# A nanobody against the toluene tolerance protein of Oceanospirillales

The starting design is a 113-residue nanobody that sits against helices, strands and loops of its target, the toluene tolerance protein.

Starting nanobody: QVQLQESGGGLVQPGGSLRLSCAASGTPFILLTLGWYRQAPGKERELVASIKGDDDTNYAESVEGRFTISRDNVKNTLYLQMNSLKPEDTAMYYCRDRVTDSWGQGTQVTVSS

Target: MGALHRRKEGRSMKWLLSTSLVLWLLSPLAMATESGPEQVVRDITDRMLVLLKEQRALYHSDPETLYRALDELLTPVVAFDAIASSVVSAKYNRDATPEQMQRFEGVFKRSLVEFYGKAISQFDDSQFNITIVVKPVDPGKLDKRRVPVDMDVTTANGTLIPLTYTMFQDDNGNWKMRNVIVNGINIGKLFRTQFDQAMQDNNKNLQYVIDNWGAILSQSNELQSS

Computed backbone of the complex, before any changes:
């Protein structure tokens, strides 16, 4: 151990440096094999980009195949159960049955899958020259169960769209997304506000709001022409 | 493709108020980076106001304190509240998304006595 620090002698320094170098290299590899939250975001982003390049045209010809691909991509890394519970919130969760919450989870996931599919379909080939940078997470924050992962998307015309994923480690040690802030807009809060508004607009009829959630989200302002 | 439709323009007396609306469809609203622009006759189109997120606003000096930009992410609508209108505010007003470089068709605002 002490000989590891005496470089002036040249004795076995190659061995000592090689041993220390190997240990340092193993530390990053151990962290990479555990799939930290920033690596999960990078992996999903890379796979989303491949999907965009190869399959976005399906939106026009076979959208269900695109939606299935998105569902398969997102399901392992998005905490849909926790998000659905948070969107309904404690305000309405008290009165929800387990069946209602399970149904909302499915409807919410489908609506989110359609959201990503629609967003993907809006990019043409010239706009696909985007730059994506997933920022490293401060190692000191990795001991927490809730970790923000920042990502910058720069569009082909130079417009910066910042995203922050709220990553949460489940009981199995898997990192999953529970929220995202897109372009300064907190999506979890937006969905919760939309859910509360839908409840107020429909006499607090929880079953109706759950059953019509996709339509409620996709509804444009019908009074645009007024 | 994103579609933007402005409304709420019209003829108003100096000192009056108008509220412009820009309805967006065809793309998730939260992905849009929206602003109001105007073009007076014989002049170039100029930025009036822009908003990033819910409340990060920027205004042209000529309208600061009189105009307020806002967005409603539930109704997918961008607004411009225009108070204390002046004859020099007379222009065609346009809503624009910078991400897709898309423009609405515009709504005319005319301020005259």

Numbering is sequential along each chain, not by an antibody scheme. Of the nanobody's three binding loops, CDR1 rests Pro28 on target Phe115 and Ala119, sets Ile30 against target Ile185 and Ile187, and hydrogen-bonds through Thr33 to target Asn183. CDR2 meets target Pro162 and Asn183, while CDR3 reaches target Asn157 and Ile161. The framework adds further packing.

All structures and binding effects here are computed predictions, not laboratory results. Each variant makes swaps in the current lead, the best nanobody so far.

## Across the binding loops

Problem: What does isoleucine in place of Leu31 do in CDR1?

Solution: The variant ranks about the same and is not kept. Leucine only grazes target Val182, and isoleucine likewise just brushes target Ile161, Val182 and Asn183. Framework Ala23 loses its packing against target Gln224.

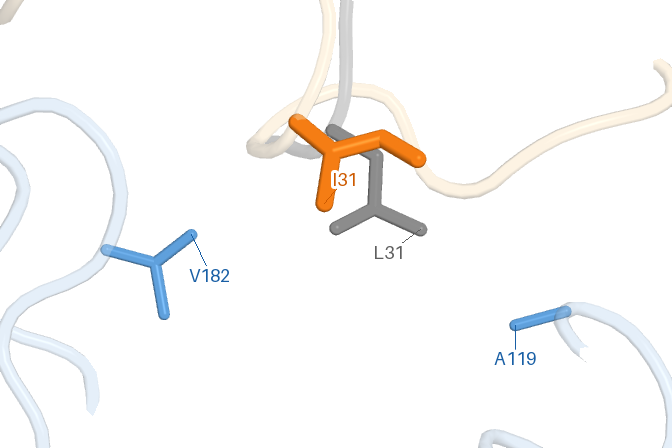
Isoleucine (orange) in place of Leu31 (gray), with target Ala119 and Val182 (blue). Each close-up shows one of several predicted models, with close polar atoms joined by dashes; only those that persist from model to model count as bonds in the text.

Problem: How does alanine in place of Arg98 fare in CDR3?

Solution: Predicted affinity holds level, so the current lead stays. The backbone hydrogen bond to target Asn157 survives and another forms to target Thr159, while the Ala23 framework contact goes. Backbone bonding may explain why the long, charged side chain is dispensable.

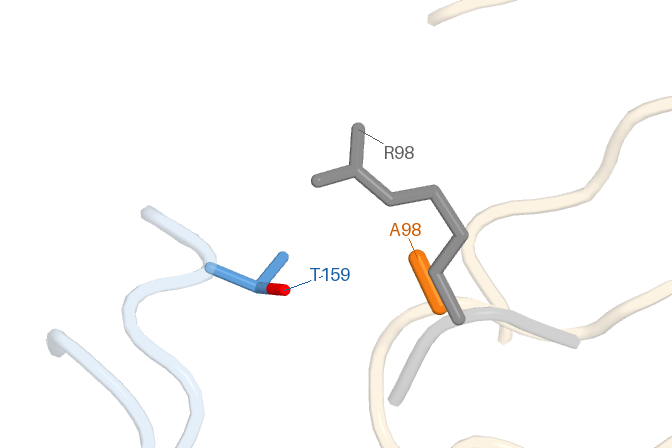
Alanine in place of Arg98, with target Thr159.

Problem: What follows from alanine in place of Gly26 and aspartate in place of Thr33, both in CDR1?

Solution: The pair ranks worse and is dropped. Gly26 lightly touches target Gln122 and Thr33 bonds to target Asn183, but the variant cannot be placed reliably. A negative charge at 33 may be unwelcome, though either swap could be responsible.

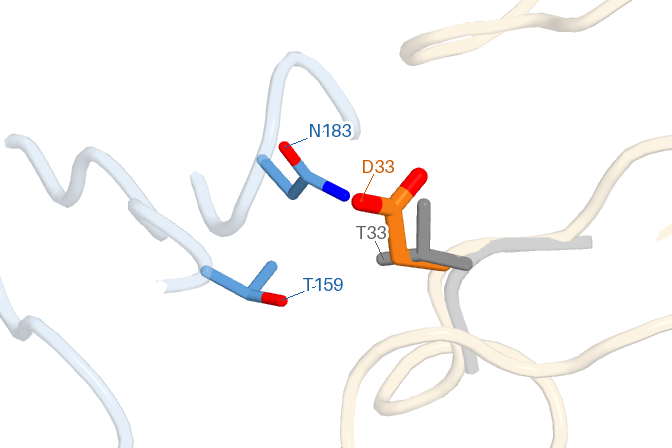
Aspartate in place of Thr33, with target Thr159 and Asn183.

Problem: What about tyrosine in place of Arg98?

Solution: Predicted binding is essentially unchanged, and arginine stays. Like alanine, tyrosine bonds through its backbone to target Asn157 and Thr159, again suggesting that the side chain matters little.

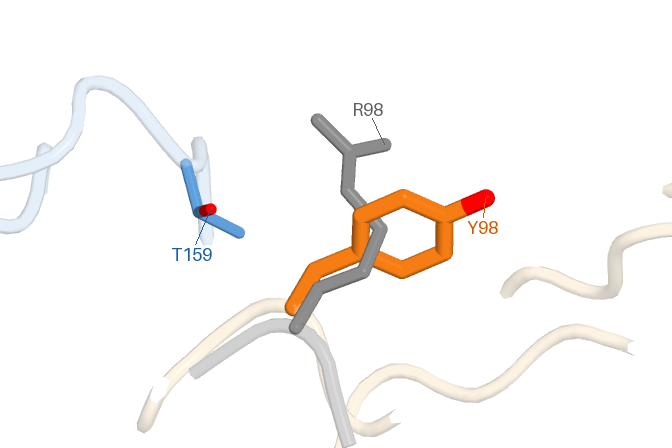
Tyrosine in place of Arg98, with target Thr159.

Problem: How does CDR1 respond to phenylalanine in place of Leu31?

Solution: The variant roughly ties with the current lead and is set aside. The ring packs against target Tyr116 and Val182, where leucine made only glancing contact, and the Ala23 framework contact is lost. Extra local packing need not bring a net gain.

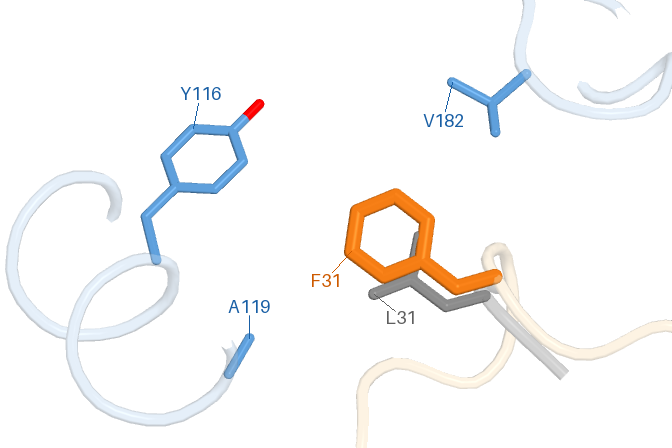
Phenylalanine in place of Leu31, with target Tyr116, Ala119 and Val182.

Problem: What happens with lysine in place of Gly53, in CDR2?

Solution: Predicted affinity falls sharply, so glycine stays. Its backbone hydrogen-bonds to that of target Asn183, whereas the lysine variant has no dependable binding arrangement. Such a close approach may leave little room for a side chain.

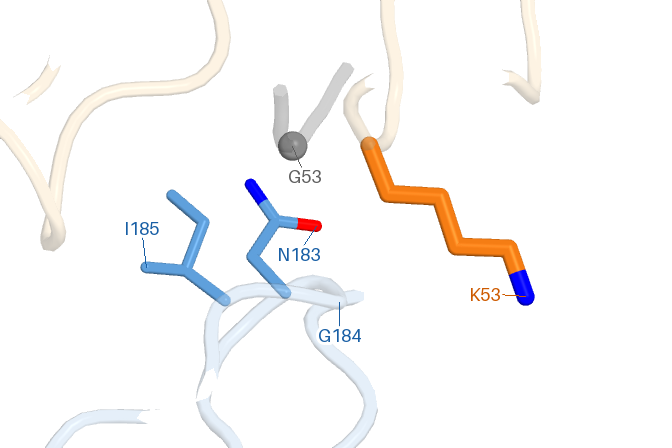
Lysine in place of Gly53, with target Asn183, Gly184 and Ile185.

Problem: What comes of serine in place of Gly53 plus, in CDR3, tyrosine in place of Val99?

Solution: This variant is far inferior by the score and is discarded. Its placement is too uncertain to tell what becomes of glycine's backbone bond or valine's packing against target Ile161. Both swaps add bulk, and neither can be blamed alone.

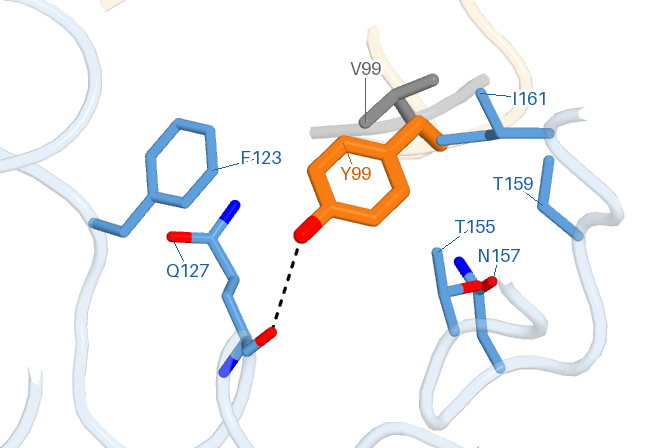
Tyrosine in place of Val99, with target Phe123, Asn157, Thr159 and Ile161 among those drawn.

## The hydrophobic patch around target Ile187

Problem: What does phenylalanine in place of Ile30 do in CDR1?

Solution: It ranks better and becomes the current lead. The ring keeps isoleucine's contacts with target Ile185 and Ile187 and adds target Tyr116 and Val182, although the Ala23 framework contact goes. A nonpolar side chain plausibly suits this greasy surface.

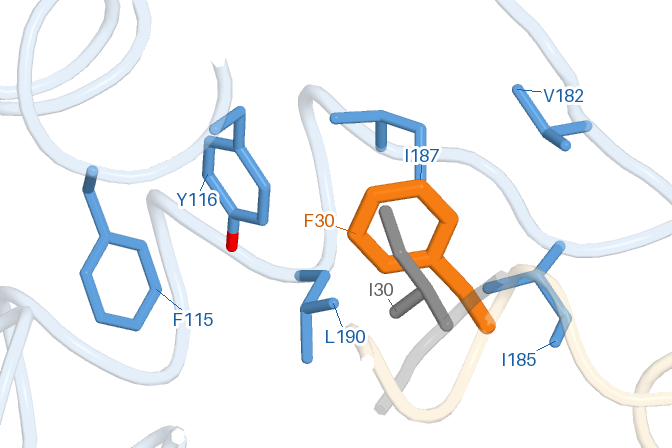
Phenylalanine in place of Ile30, with target Phe115, Tyr116, Val182, Ile185, Ile187 and Leu190.

Problem: How does valine in place of Phe30 compare?

Solution: The two rank about equally, and Phe30 is retained. Valine packs against just target Ile185 and Ile187, as isoleucine did. The ring's extra contacts therefore do not by themselves explain its advantage over isoleucine.

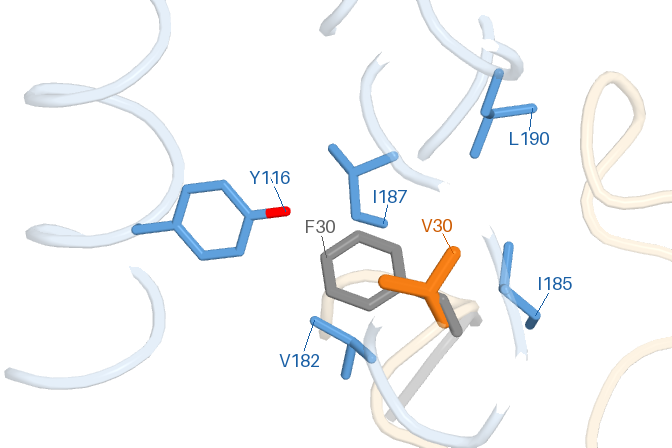
Valine in place of Phe30, with target Tyr116, Val182, Ile185, Ile187 and Leu190.

## The CDR3 edge

Problem: What is the effect of serine in place of Thr100?

Solution: Predicted affinity hardly moves, and threonine stays. It only skims target Asn157, and serine, a methyl group smaller, makes no consistent target contact. This position seems peripheral.

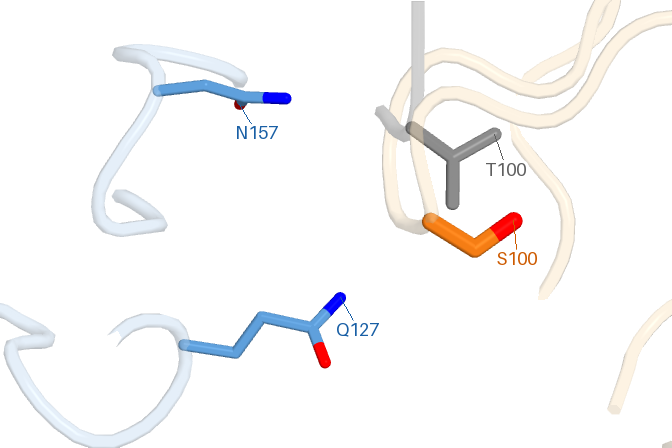
Serine in place of Thr100, with target Gln127 and Asn157.

## Around target Asn183

Problem: How does threonine in place of Gly53 fare in CDR2?

Solution: The swap is predicted to diminish binding and is rejected. Packing against target Gly184 replaces the backbone bond to target Asn183. Framework Arg71 gains a bond to that asparagine's backbone and contact with target Ile185, while framework Asn73 leaves target Leu190. The branched side chain may shift how the nanobody sits.

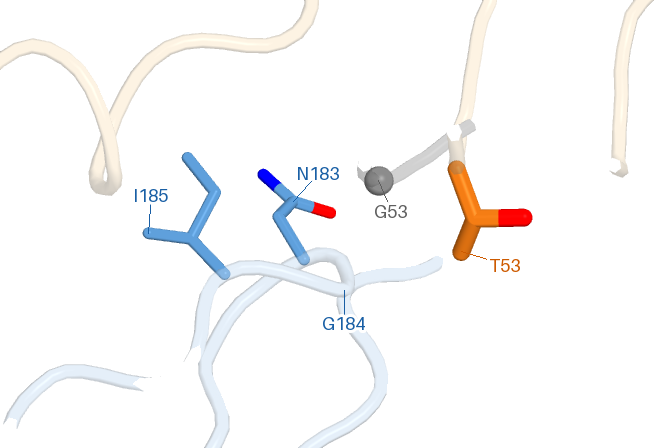
Threonine in place of Gly53, with target Asn183, Gly184 and Ile185.

Problem: What follows from isoleucine in place of Leu31 with glutamine in place of Asp54, in CDR1 and CDR2?

Solution: Predicted affinity rises, and both swaps join the current lead. Where Leu31 only brushed the target, the Ile31 backbone bonds to target Asn183. The Phe30 backbone now does too, while Thr33 loses its bond there. Position 54 sheds its charge and stays marginal, grazing target Asn183 and Ile185 instead of Gly184 and Ile185. CDR1 may be seated better, but neither swap earns sole credit: Ile31 alone was neutral in the starting design.

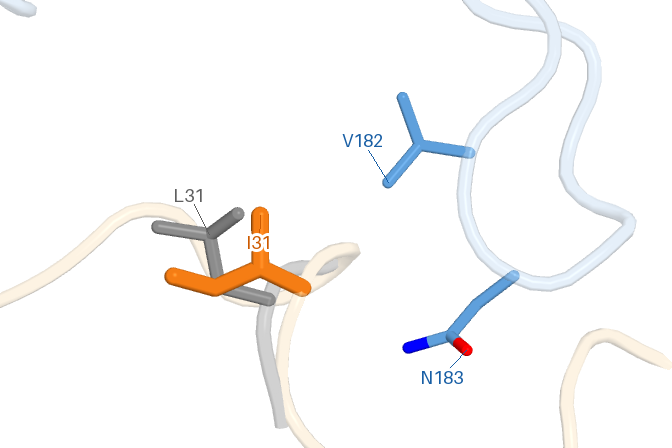
Isoleucine in place of Leu31, with target Val182 and Asn183.

Problem: What happens with glutamine in place of Thr33, in CDR1?

Solution: The variant is predicted to bind far more tightly and becomes the current lead. Threonine scarcely reached target Thr159 and Asn183. Glutamine hydrogen-bonds to the backbone of target Leu160, and both bonds to and lies against target Asn183. Its longer, amide-tipped side chain appears to bridge these target segments, outweighing a lost backbone bond from nanobody Gln1 to target Gln122.

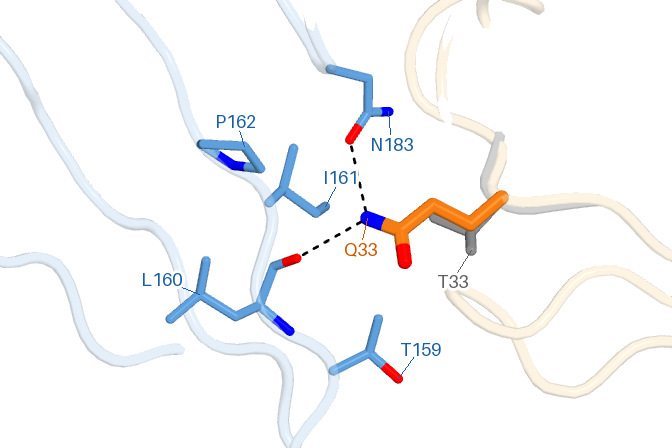
Glutamine in place of Thr33, with target Thr159 through Pro162 and Asn183.

Problem: What about isoleucine in place of Gln33 together with leucine in place of Gly53?

Solution: The pair ranks far worse and is not kept. No trustworthy arrangement emerges. Isoleucine's side chain cannot make glutamine's hydrogen bonds, and leucine may crowd a spot where glycine now just touches target Asn183 and Ile185. Their effects cannot be separated.

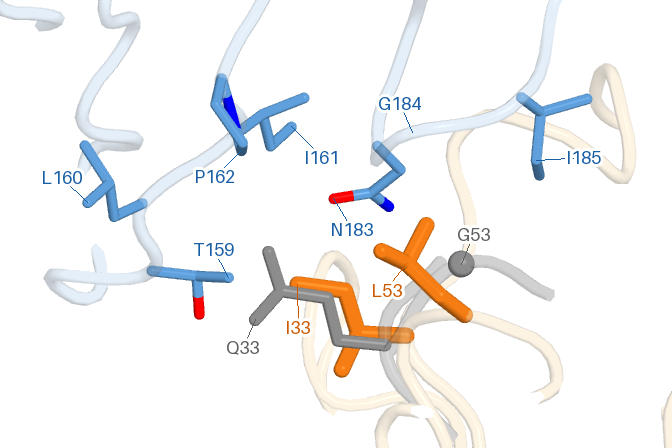
Isoleucine in place of Gln33 and leucine in place of Gly53, with target Thr159 through Pro162 and Asn183 through Ile185.

Problem: How does lysine in place of Gln33 compare?

Solution: Predicted affinity falls steeply, and glutamine stays. Lysine still bonds to target Asn183 and the target Leu160 backbone, but its packing moves from that asparagine to target Thr159. The contacts hardly explain so large a loss; partly burying a positive charge may be costly.

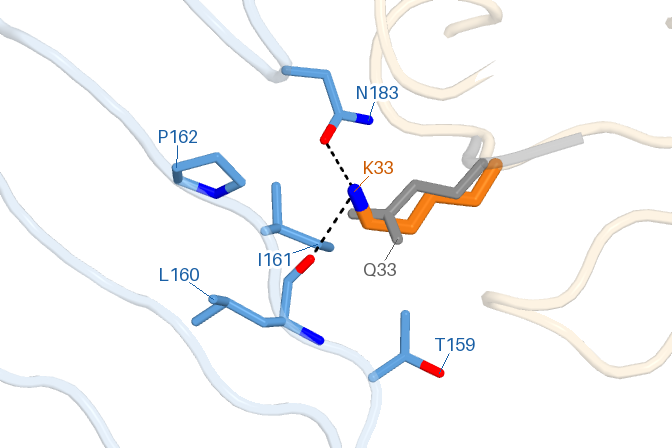
Lysine in place of Gln33, with target Thr159 through Pro162 and Asn183.

## The whole interface

The best design carries Phe30, Ile31, Gln33 and Gln54. It ranks far better than the start, with a confidently predicted interface.

Final nanobody: QVQLQESGGGLVQPGGSLRLSCAASGTPFFILQLGWYRQAPGKERELVASIKGQDDTNYAESVEGRFTISRDNVKNTLYLQMNSLKPEDTAMYYCRDRVTDSWGQGTQVTVSS

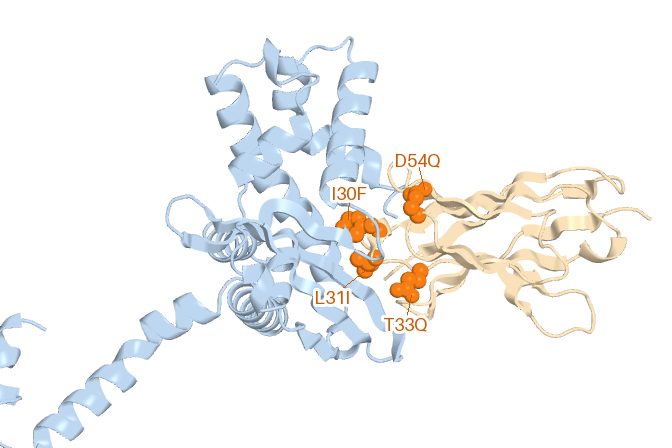
The final complex, with the target pale blue, the nanobody pale orange and the changed side chains as orange spheres.

The predictions favor a binder centred on target Asn183, with backbone hydrogen bonds from nanobody positions 30 and 31 and a neutral glutamine at 33 that also reaches the target Leu160 backbone. Position 30 suits a hydrophobic side chain against target Ile185 and Ile187, with phenylalanine and valine about equal. Ile31 and Gln54 are supported only as a pair.

In CDR3, the backbones of 98 and 99 hold target Asn157, Val99 covers target Ile161, and position 98 tolerates varied side chains. Framework Ala23, Ser25, Asn73, Val74 and Asn76 add contacts around target Leu190 to Gln194 and Ser220 to Leu223. The predictions favor keeping glycine at 53, where every variant with a side chain ranks worse, and avoiding lysine at 33. Aspartate and isoleucine at 33 are also suspect, though each appears only alongside another swap.